# Nanobody variants against a Methylophaga DUF3297 protein

The target was a DUF3297 family protein from Methylophaga sp., or possibly one domain of it.

Target sequence: MNDTTSLPVLPDRLSIDPKSPHHIAEIFEHNIGIRVNGKERNDVDEYCISEGWVKIASLKAVDRRGQPLMMKIKGTIEAYYL

Starting nanobody (VHH, 122 residues): QVQLQESGGGLVQAGDSLRLSCTTSGSTSSIRAMGWFRQAPGEEREFGASIDLIELTEYADSVKGRFTISRDNAKNTVYLQMNSLKAEDTAVYYCAALVRGKSDYYQLEVYWGQGTQVTVSS

A model of the two together, with the target as the first chain:
């Protein structure tokens, strides 16, 4: 009720990838902050609050062809506008 | 383009320590993580260690407790401190950078250095 600027409501799940079904372009006109277990992260590509995870790109998850994979970090997720 | 240059490899004795360095240049603001891989003769390239933008580190089980990755952002350099070296650590060590594309931000690429040889003799 306190958002008089008509900011879109941050969804349960959101991805920065415009090819994702969880991408909402209007939201990315604004800056988004993410916390995982109370610690801010600026490298999050996707989050899901109800399932309690974020996805980041990770070198540990590079396949045999040298392609990076996404890694899930589990925790309590907060998303907010900056 | 990101360019990577490794240094610090060499021949050492089992039980010795060695520190590898990897200096990055070019479009370094797009780097999301840095890391080290290694490849022994006849084997696949294997993950060793990585460090991300907030200095969260990850290690392969085979090197945990012996290797430490660290970063000096002012020098655009990532270090791998290798302690208690064993013959099985003999390999070419490759620096790697996880980079997000500028024209297609969602495209992820890994840039590799040319490698530096580490040889551990008993």
């Amino acid at each position: 009720m306190n958002d008089t600027t008509s900011l879109p409501v941050l969804p349960d799940r959101l991805s920065i990838d415009p090819k994702s079904p969880h991408h909402i372009a209007e939201i990315f006109e604004h800056n988004i902050g993410i916390r995982v277990n109370g610690k801010e992260r600026n490298d999050v590509d996707e989050y899901c609050i109800s399932e309690g995870w974020v996805k980041i790109a990770s070198l540990k998850a590079v396949d045999r062809r040298g392609q990076p994979l996404m890694m899930k970090i589990k925790g309590t997720i907060e998303a907010y506008y900056l | 383009q990101v360019q990577l240059q490794e240094s610090g490899g060499g021949l050492v004795q089992a039980g010795d320590s060695l520190r590898l360095s990897c200096t990055t240049s070019g479009s370094t603001s797009s780097i999301r993580a840095m890391g080290w891989f290694r490849q022994a003769p006849g084997e696949e390239r294997e993950f060793g260690a990585s460090i991300d933008l907030i200095e969260l580190t990850e290690y392969a089980d085979s090197v945990k407790g012996r290797f430490t990755i660290s970063r000096d952002n002012a020098k655009n350099t990532v270090y791998l401190q290798m302690n208690s070296l064993k013959a099985e650590d003999t390999a070419v060590y490759y620096c790697a950078a996880l980079v997000r594309g500028k024209s297609d931000y969602y495209q992820l690429e890994v840039y590799w250095g040319q490698g530096t040889q580490v040889t551990v003799s008993s």

The site combined strands and loops. It included a largely nonpolar patch (Ile56, Ala57, Leu59, Pro68, Met71), a polar stretch (Arg41, Asn42, Asp43, Asp45) and a loop from Ile16 to Pro18. Numbering is sequential along each chain and follows no antibody scheme. None of these binders was made or tested, and all structures and outcomes were computed.

## Asparagine in place of Ala96, phenylalanine in place of Tyr106

In the binder's CDR3, Ala96 grazed target Leu59, while Tyr106 lay against target Ile16, Asp17 and Pro18 and hydrogen-bonded to the Ile16 backbone. Asparagine and phenylalanine in their places were predicted to weaken binding.

The variant could not be placed reliably on the target. Losing the hydroxyl or putting an amide near a leucine may have been responsible.

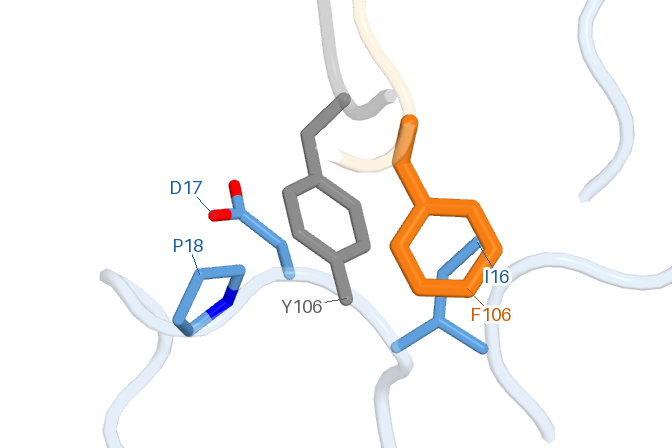
Phenylalanine (orange) in place of Tyr106 (gray), overlaid on the earlier pose beside target Ile16, Asp17 and Pro18 (blue). Throughout, dashed lines are the polar contacts of just the one model drawn; some don't hold up in repeat predictions, and the text doesn't count them.

## Tryptophan in place of Gly35 and Leu98, isoleucine in place of Tyr106

Gly35 in CDR1 brushed target Leu59, and Leu98 in CDR3 rested on target Ala57, Leu59 and Pro68. Binder Tyr106 covered the target's Ile16 loop. For predicted binding, the three changes together were detrimental.

No dependable pose emerged. Two tryptophans may have crowded the patch, although the loss of the tyrosine could also have mattered.

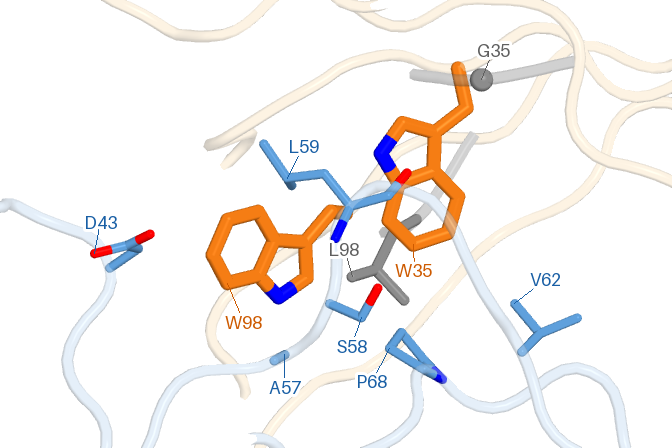
Tryptophans in place of Gly35 and Leu98, with target Ala57, Leu59 and Pro68.

## Proline in place of Gly35, glutamine in place of Leu98, tryptophan in place of Tyr106

The same three binder residues, facing the nonpolar patch and the Ile16 loop, received different replacements. The predicted call was reduced binding relative to the starting design.

The binding geometry was uncertain. Proline can distort a strand, glutamine is polar and tryptophan needs room, but these effects could not be separated.

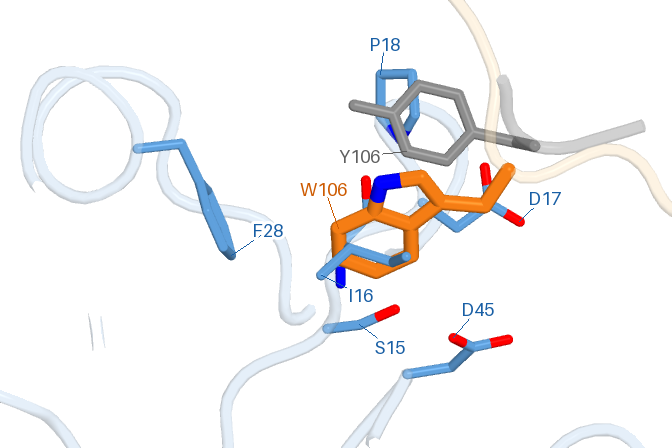
Tryptophan in place of Tyr106, overlaid on the earlier pose beside target Ile16, Asp17 and Pro18.

## Tyrosine in place of Ile54

Ile54 in CDR2 leaned on target Arg41. The tyrosine variant showed improved predicted binding and became the best design so far.

The tyrosine kept that contact, reached target Asp43 and hydrogen-bonded to both the backbone and side chain of target Asn42. A ring with a polar tip probably suited this stretch better than a hydrocarbon did. Elsewhere, binder Phe37 lost contact with target Val62.

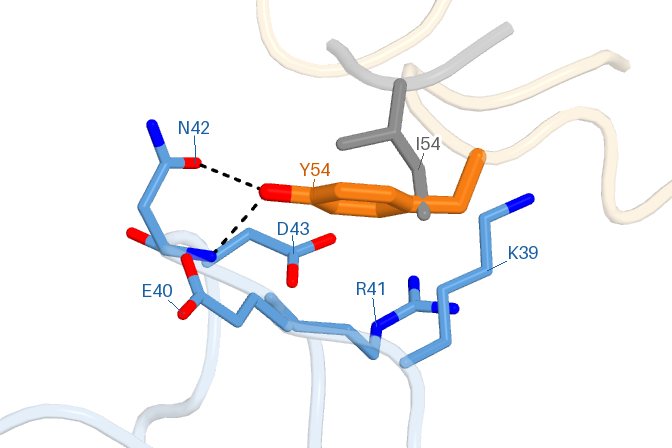
Tyrosine in place of Ile54, with target Arg41, Asn42 and Asp43.

## Threonine in place of Met34

Met34 in CDR1 made only glancing contact with target Leu59. Threonine was evaluated in its place, and the computed call was roughly neutral, so the change was not kept.

Threonine was just as marginal to the interface, which may explain the result. Binder Leu98 picked up a contact with target Ser58.

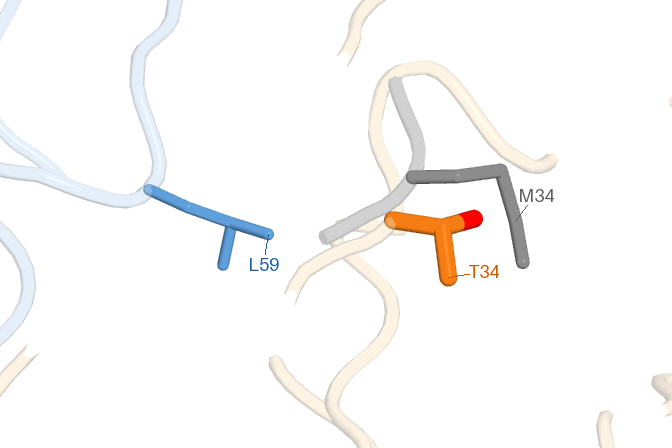
Threonine in place of Met34, with target Leu59.

## Threonine in place of Ser50, tyrosine in place of Arg100

Ser50 in CDR2 sat against target Leu59, and Arg100 in CDR3 formed a salt bridge with target Asp45. The paired changes weakened modelled binding.

The complex had no trustworthy pose. Tyrosine could not supply the charge for that bridge, and threonine added bulk beside target Leu59, so either might have contributed.

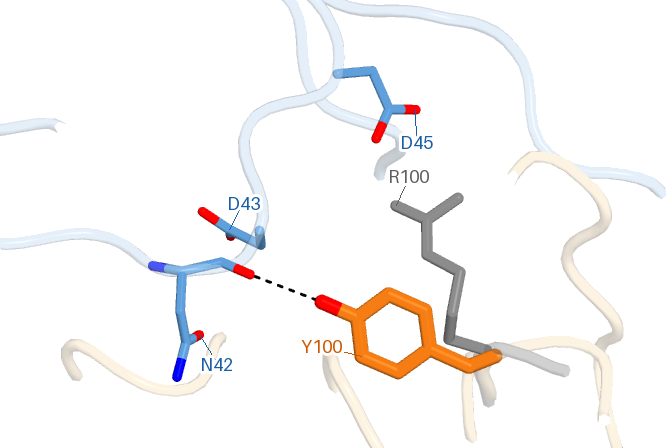
Tyrosine in place of Arg100, with target Asn42, Asp43 and Asp45.

## Tyrosine in place of Asp52, isoleucine in place of Ala96, phenylalanine in place of Val110

Asp52 in CDR2 formed a salt bridge with target Arg41 but lay near the like charge of target Asp43. In CDR3, Ala96 skimmed target Leu59 and Val110 pressed against it. For predicted binding, the combination was highly beneficial, and all three changes were carried forward.

Binder Tyr52 lay on target Ile56, Ser58 and Met71 and hydrogen-bonded to the Leu59 backbone. Binder Phe110 spanned target Leu59 and Pro68, while the new Ile96 remained marginal. Binder Arg32 and Leu53 gained contacts in the polar stretch, although Tyr54 lost its bonds to target Asn42. Fuller coverage of the nonpolar patch and relief of charge repulsion were plausible reasons, but no single change could be credited.

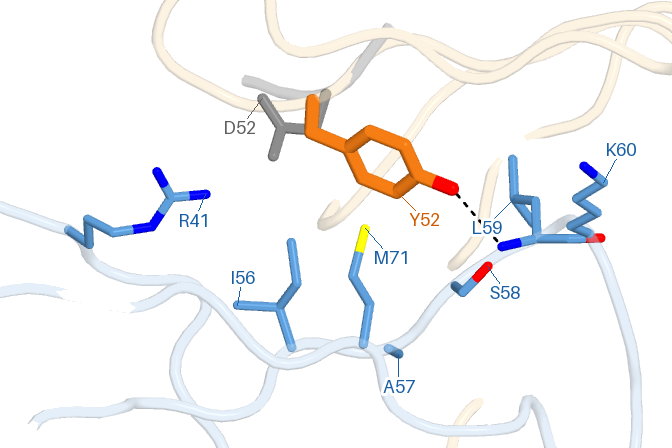
Tyrosine in place of Asp52, with target Arg41, Ile56, Ser58, Leu59 and Met71.

## Tyrosine in place of Leu108

Leu108 in CDR3 touched target Pro68. With tyrosine there, the prediction was enhanced binding, and this became the best design so far.

Binder Tyr108 contacted target Asp45, Ala57 and Pro68, hydrogen-bonding to Asp45 through its side chain and to target Gln67 through its backbone. It probably helped by linking the nonpolar patch to the polar stretch. Binder Tyr54 also regained its bonds to target Asn42.

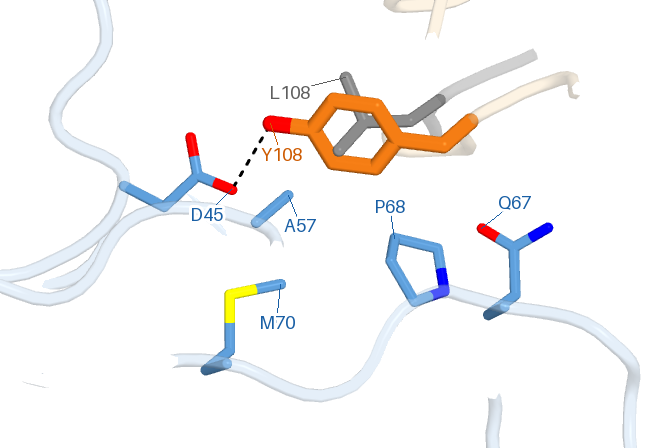
Tyrosine in place of Leu108, with target Asp45, Ala57, Gln67 and Pro68.

## Phenylalanine in place of Tyr54

Binder Tyr54 rested on target Arg41 and Asp43 and hydrogen-bonded to Asn42. The phenylalanine variant showed reduced predicted binding.

The ring kept its packing, but the hydrogen bonds disappeared. Since only the hydroxyl had been removed, those bonds probably accounted for tyrosine's advantage.

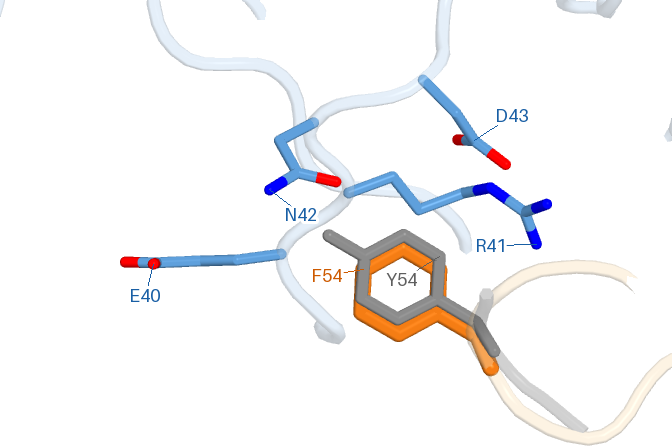
Phenylalanine in place of Tyr54, with target Arg41, Asn42 and Asp43.

## Serine in place of Arg100

In the best design so far, binder Arg100 only brushed target Ile16 and Asp45. Serine was evaluated there, and the computed call was strongly unfavorable.

Serine made no lasting contact with the target, and the contacts did not explain so large a loss. Arginine may have offered longer-range attraction to the target's aspartates or supported the shape of CDR3.

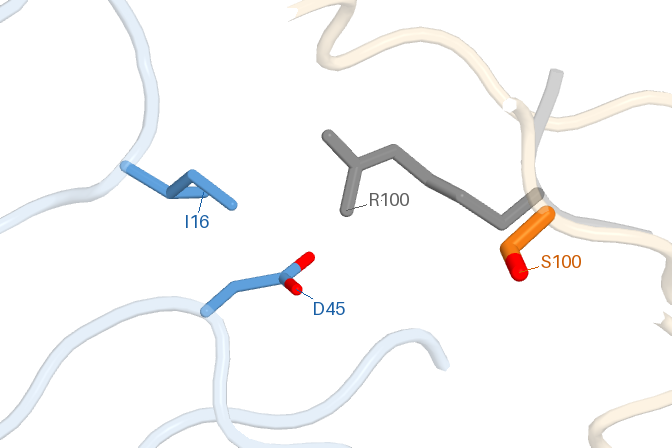
Serine in place of Arg100, with target Ile16 and Asp45.

## Phenylalanine in place of Leu98

Binder Leu98 nestled against target Ala57, Leu59 and Pro68. Phenylalanine in its place was predicted to weaken binding greatly.

The ring kept target Ala57 and Leu59 but lost Pro68. Despite some gains in CDR2, binder Phe37, Tyr54 and Tyr108 each lost packing as well. A larger, flat side chain apparently fitted poorly and shifted the surrounding interface.

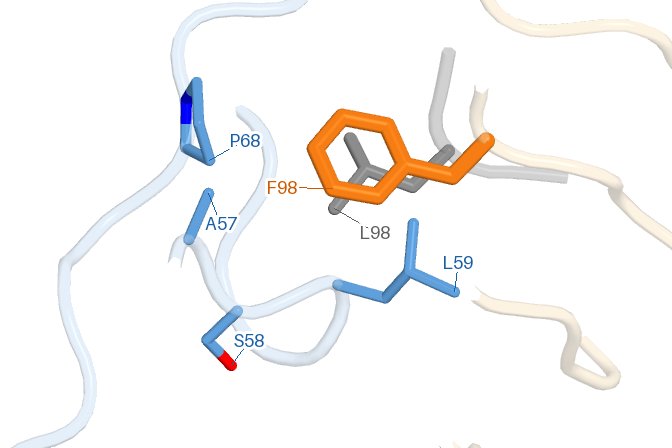
Phenylalanine in place of Leu98, with target Ala57, Leu59 and Pro68.

## Methionine in place of Leu56

Leu56 in CDR2 lay against target Met71. For predicted binding, methionine was about neutral, and it was not kept.

It retained that contact and reached target Ile73, while binder Arg32 gained a salt bridge to target Asp45. Extra nonpolar reach here seemed to add little.

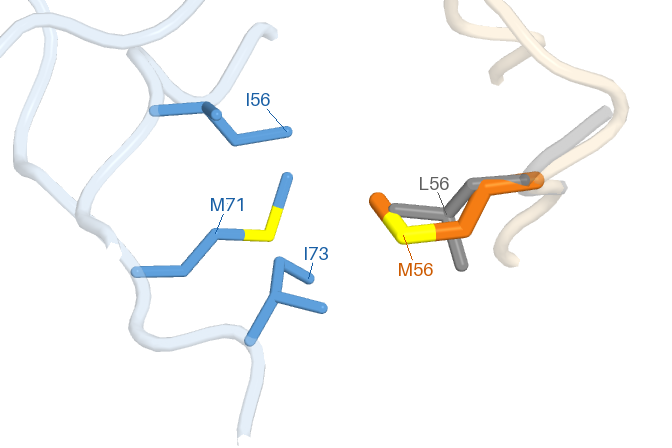
Methionine in place of Leu56, with target Ile56, Met71 and Ile73.

## Asparagine in place of Tyr52, isoleucine in place of Leu53, phenylalanine in place of Tyr108

Binder Tyr52 and Tyr108 both covered the nonpolar patch, hydrogen-bonding to the target's Leu59 backbone and Asp45 respectively. Binder Leu53 touched target Asp43. The predicted call for the three changes was sharply reduced binding.

No reliable arrangement of the complex was found. Losing the ring at 52 or the hydroxyl at 108 could have hurt, and a cost from isoleucine could not be excluded.

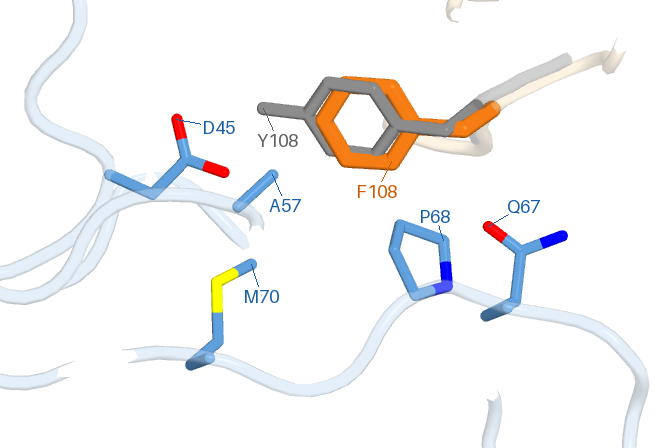
Phenylalanine in place of Tyr108, with target Asp45, Ala57, Gln67 and Pro68.

## Threonine in place of Met34, aspartate in place of Leu56

Binder Met34 still grazed target Leu59, and binder Leu56 rested on target Met71. The double variant showed improved predicted binding, and both changes were kept.

Binder Asp56 formed a salt bridge with target Arg41, and binder Tyr52 and Glu58 gained hydrogen bonds to target Ser58. Threonine stayed peripheral and had been about neutral alone in an earlier design, so the new charge pair was the likelier cause.

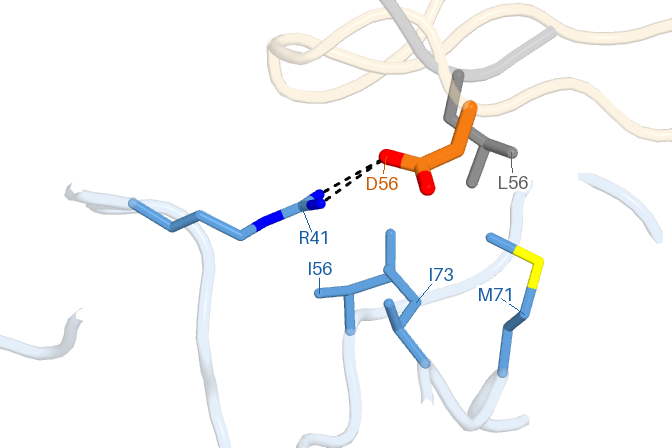
Aspartate in place of Leu56, with target Arg41 and Met71.

## Arginine in place of Tyr54

Binder Tyr54 still engaged target Arg41, Asn42 and Asp43. Arginine was evaluated in its place, and the prediction was unfavorable.

It touched only target Arg41 and made no bonds to Asn42. As with phenylalanine, the missing bonds probably mattered, and the neighboring positive charges may have added a penalty.

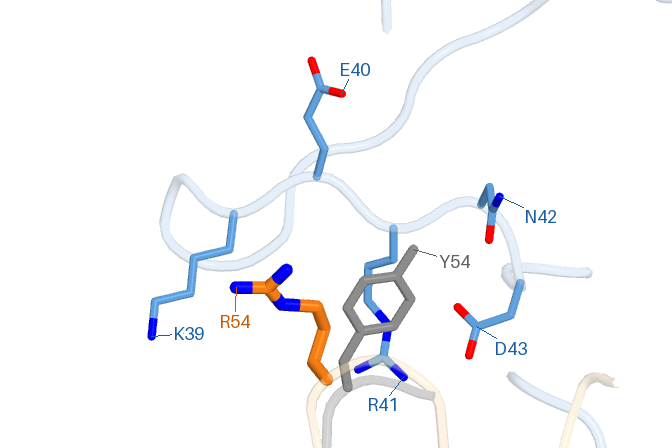
Arginine in place of Tyr54, with target Arg41, Asn42 and Asp43.

## Tryptophan in place of Leu53

Leu53 in CDR2 now scarcely reached target Asn42 and Asp43. Tryptophan at this position weakened computed binding.

The larger side chain touched the same residues just as lightly, so the contacts left the loss unexplained.

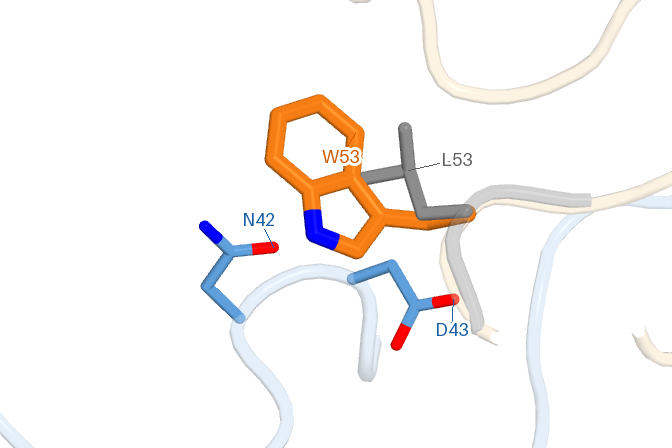
Tryptophan in place of Leu53, with target Asn42 and Asp43.

## The final design and what the predictions favored

The overall best design carried Thr34, Tyr52, Tyr54, Asp56, Ile96, Tyr108 and Phe110. It was predicted to bind far better than the starting nanobody, and its interface was modelled with confidence.

Final sequence: QVQLQESGGGLVQAGDSLRLSCTTSGSTSSIRATGWFRQAPGEEREFGASIYLYEDTEYADSVKGRFTISRDNAKNTVYLQMNSLKAEDTAVYYCIALVRGKSDYYQYEFYWGQGTQVTVSS

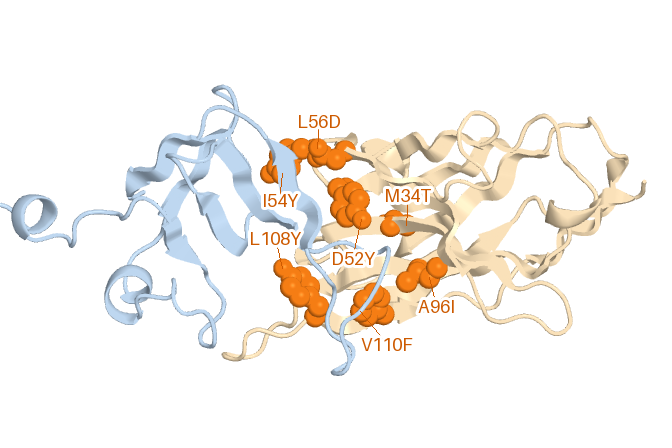
The final complex, with the target in pale blue, the binder in pale orange and side chains that differ from the start as orange spheres.

The predictions favored a close-fitting nonpolar surface around target Leu59 and Pro68, provided by binder Leu98 together with Ile96 and Phe110. The last two arrived with Tyr52, so their separate value was unknown. Around this core, the favored residues were tyrosines that both packed and hydrogen-bonded: binder position 52 to target Ser58 and Leu59, 54 to target Asn42, and 108 to target Asp45. Binder Tyr106 covered the target's Ile16 loop and also bonded to Asp45, although it was never changed alone. The preferred charges were aspartate at binder position 56, opposite target Arg41, and arginine at 100, despite its sparse contacts.

The predictions argued against phenylalanine or arginine at binder position 54, phenylalanine at 98, serine at 100 and tryptophan at 53. Combinations that replaced Gly35, Ser50, Tyr52, Tyr106 or Tyr108 also fared worse. Larger side chains were favored only where they fitted the nonpolar patch or brought a polar group to a partner on the target.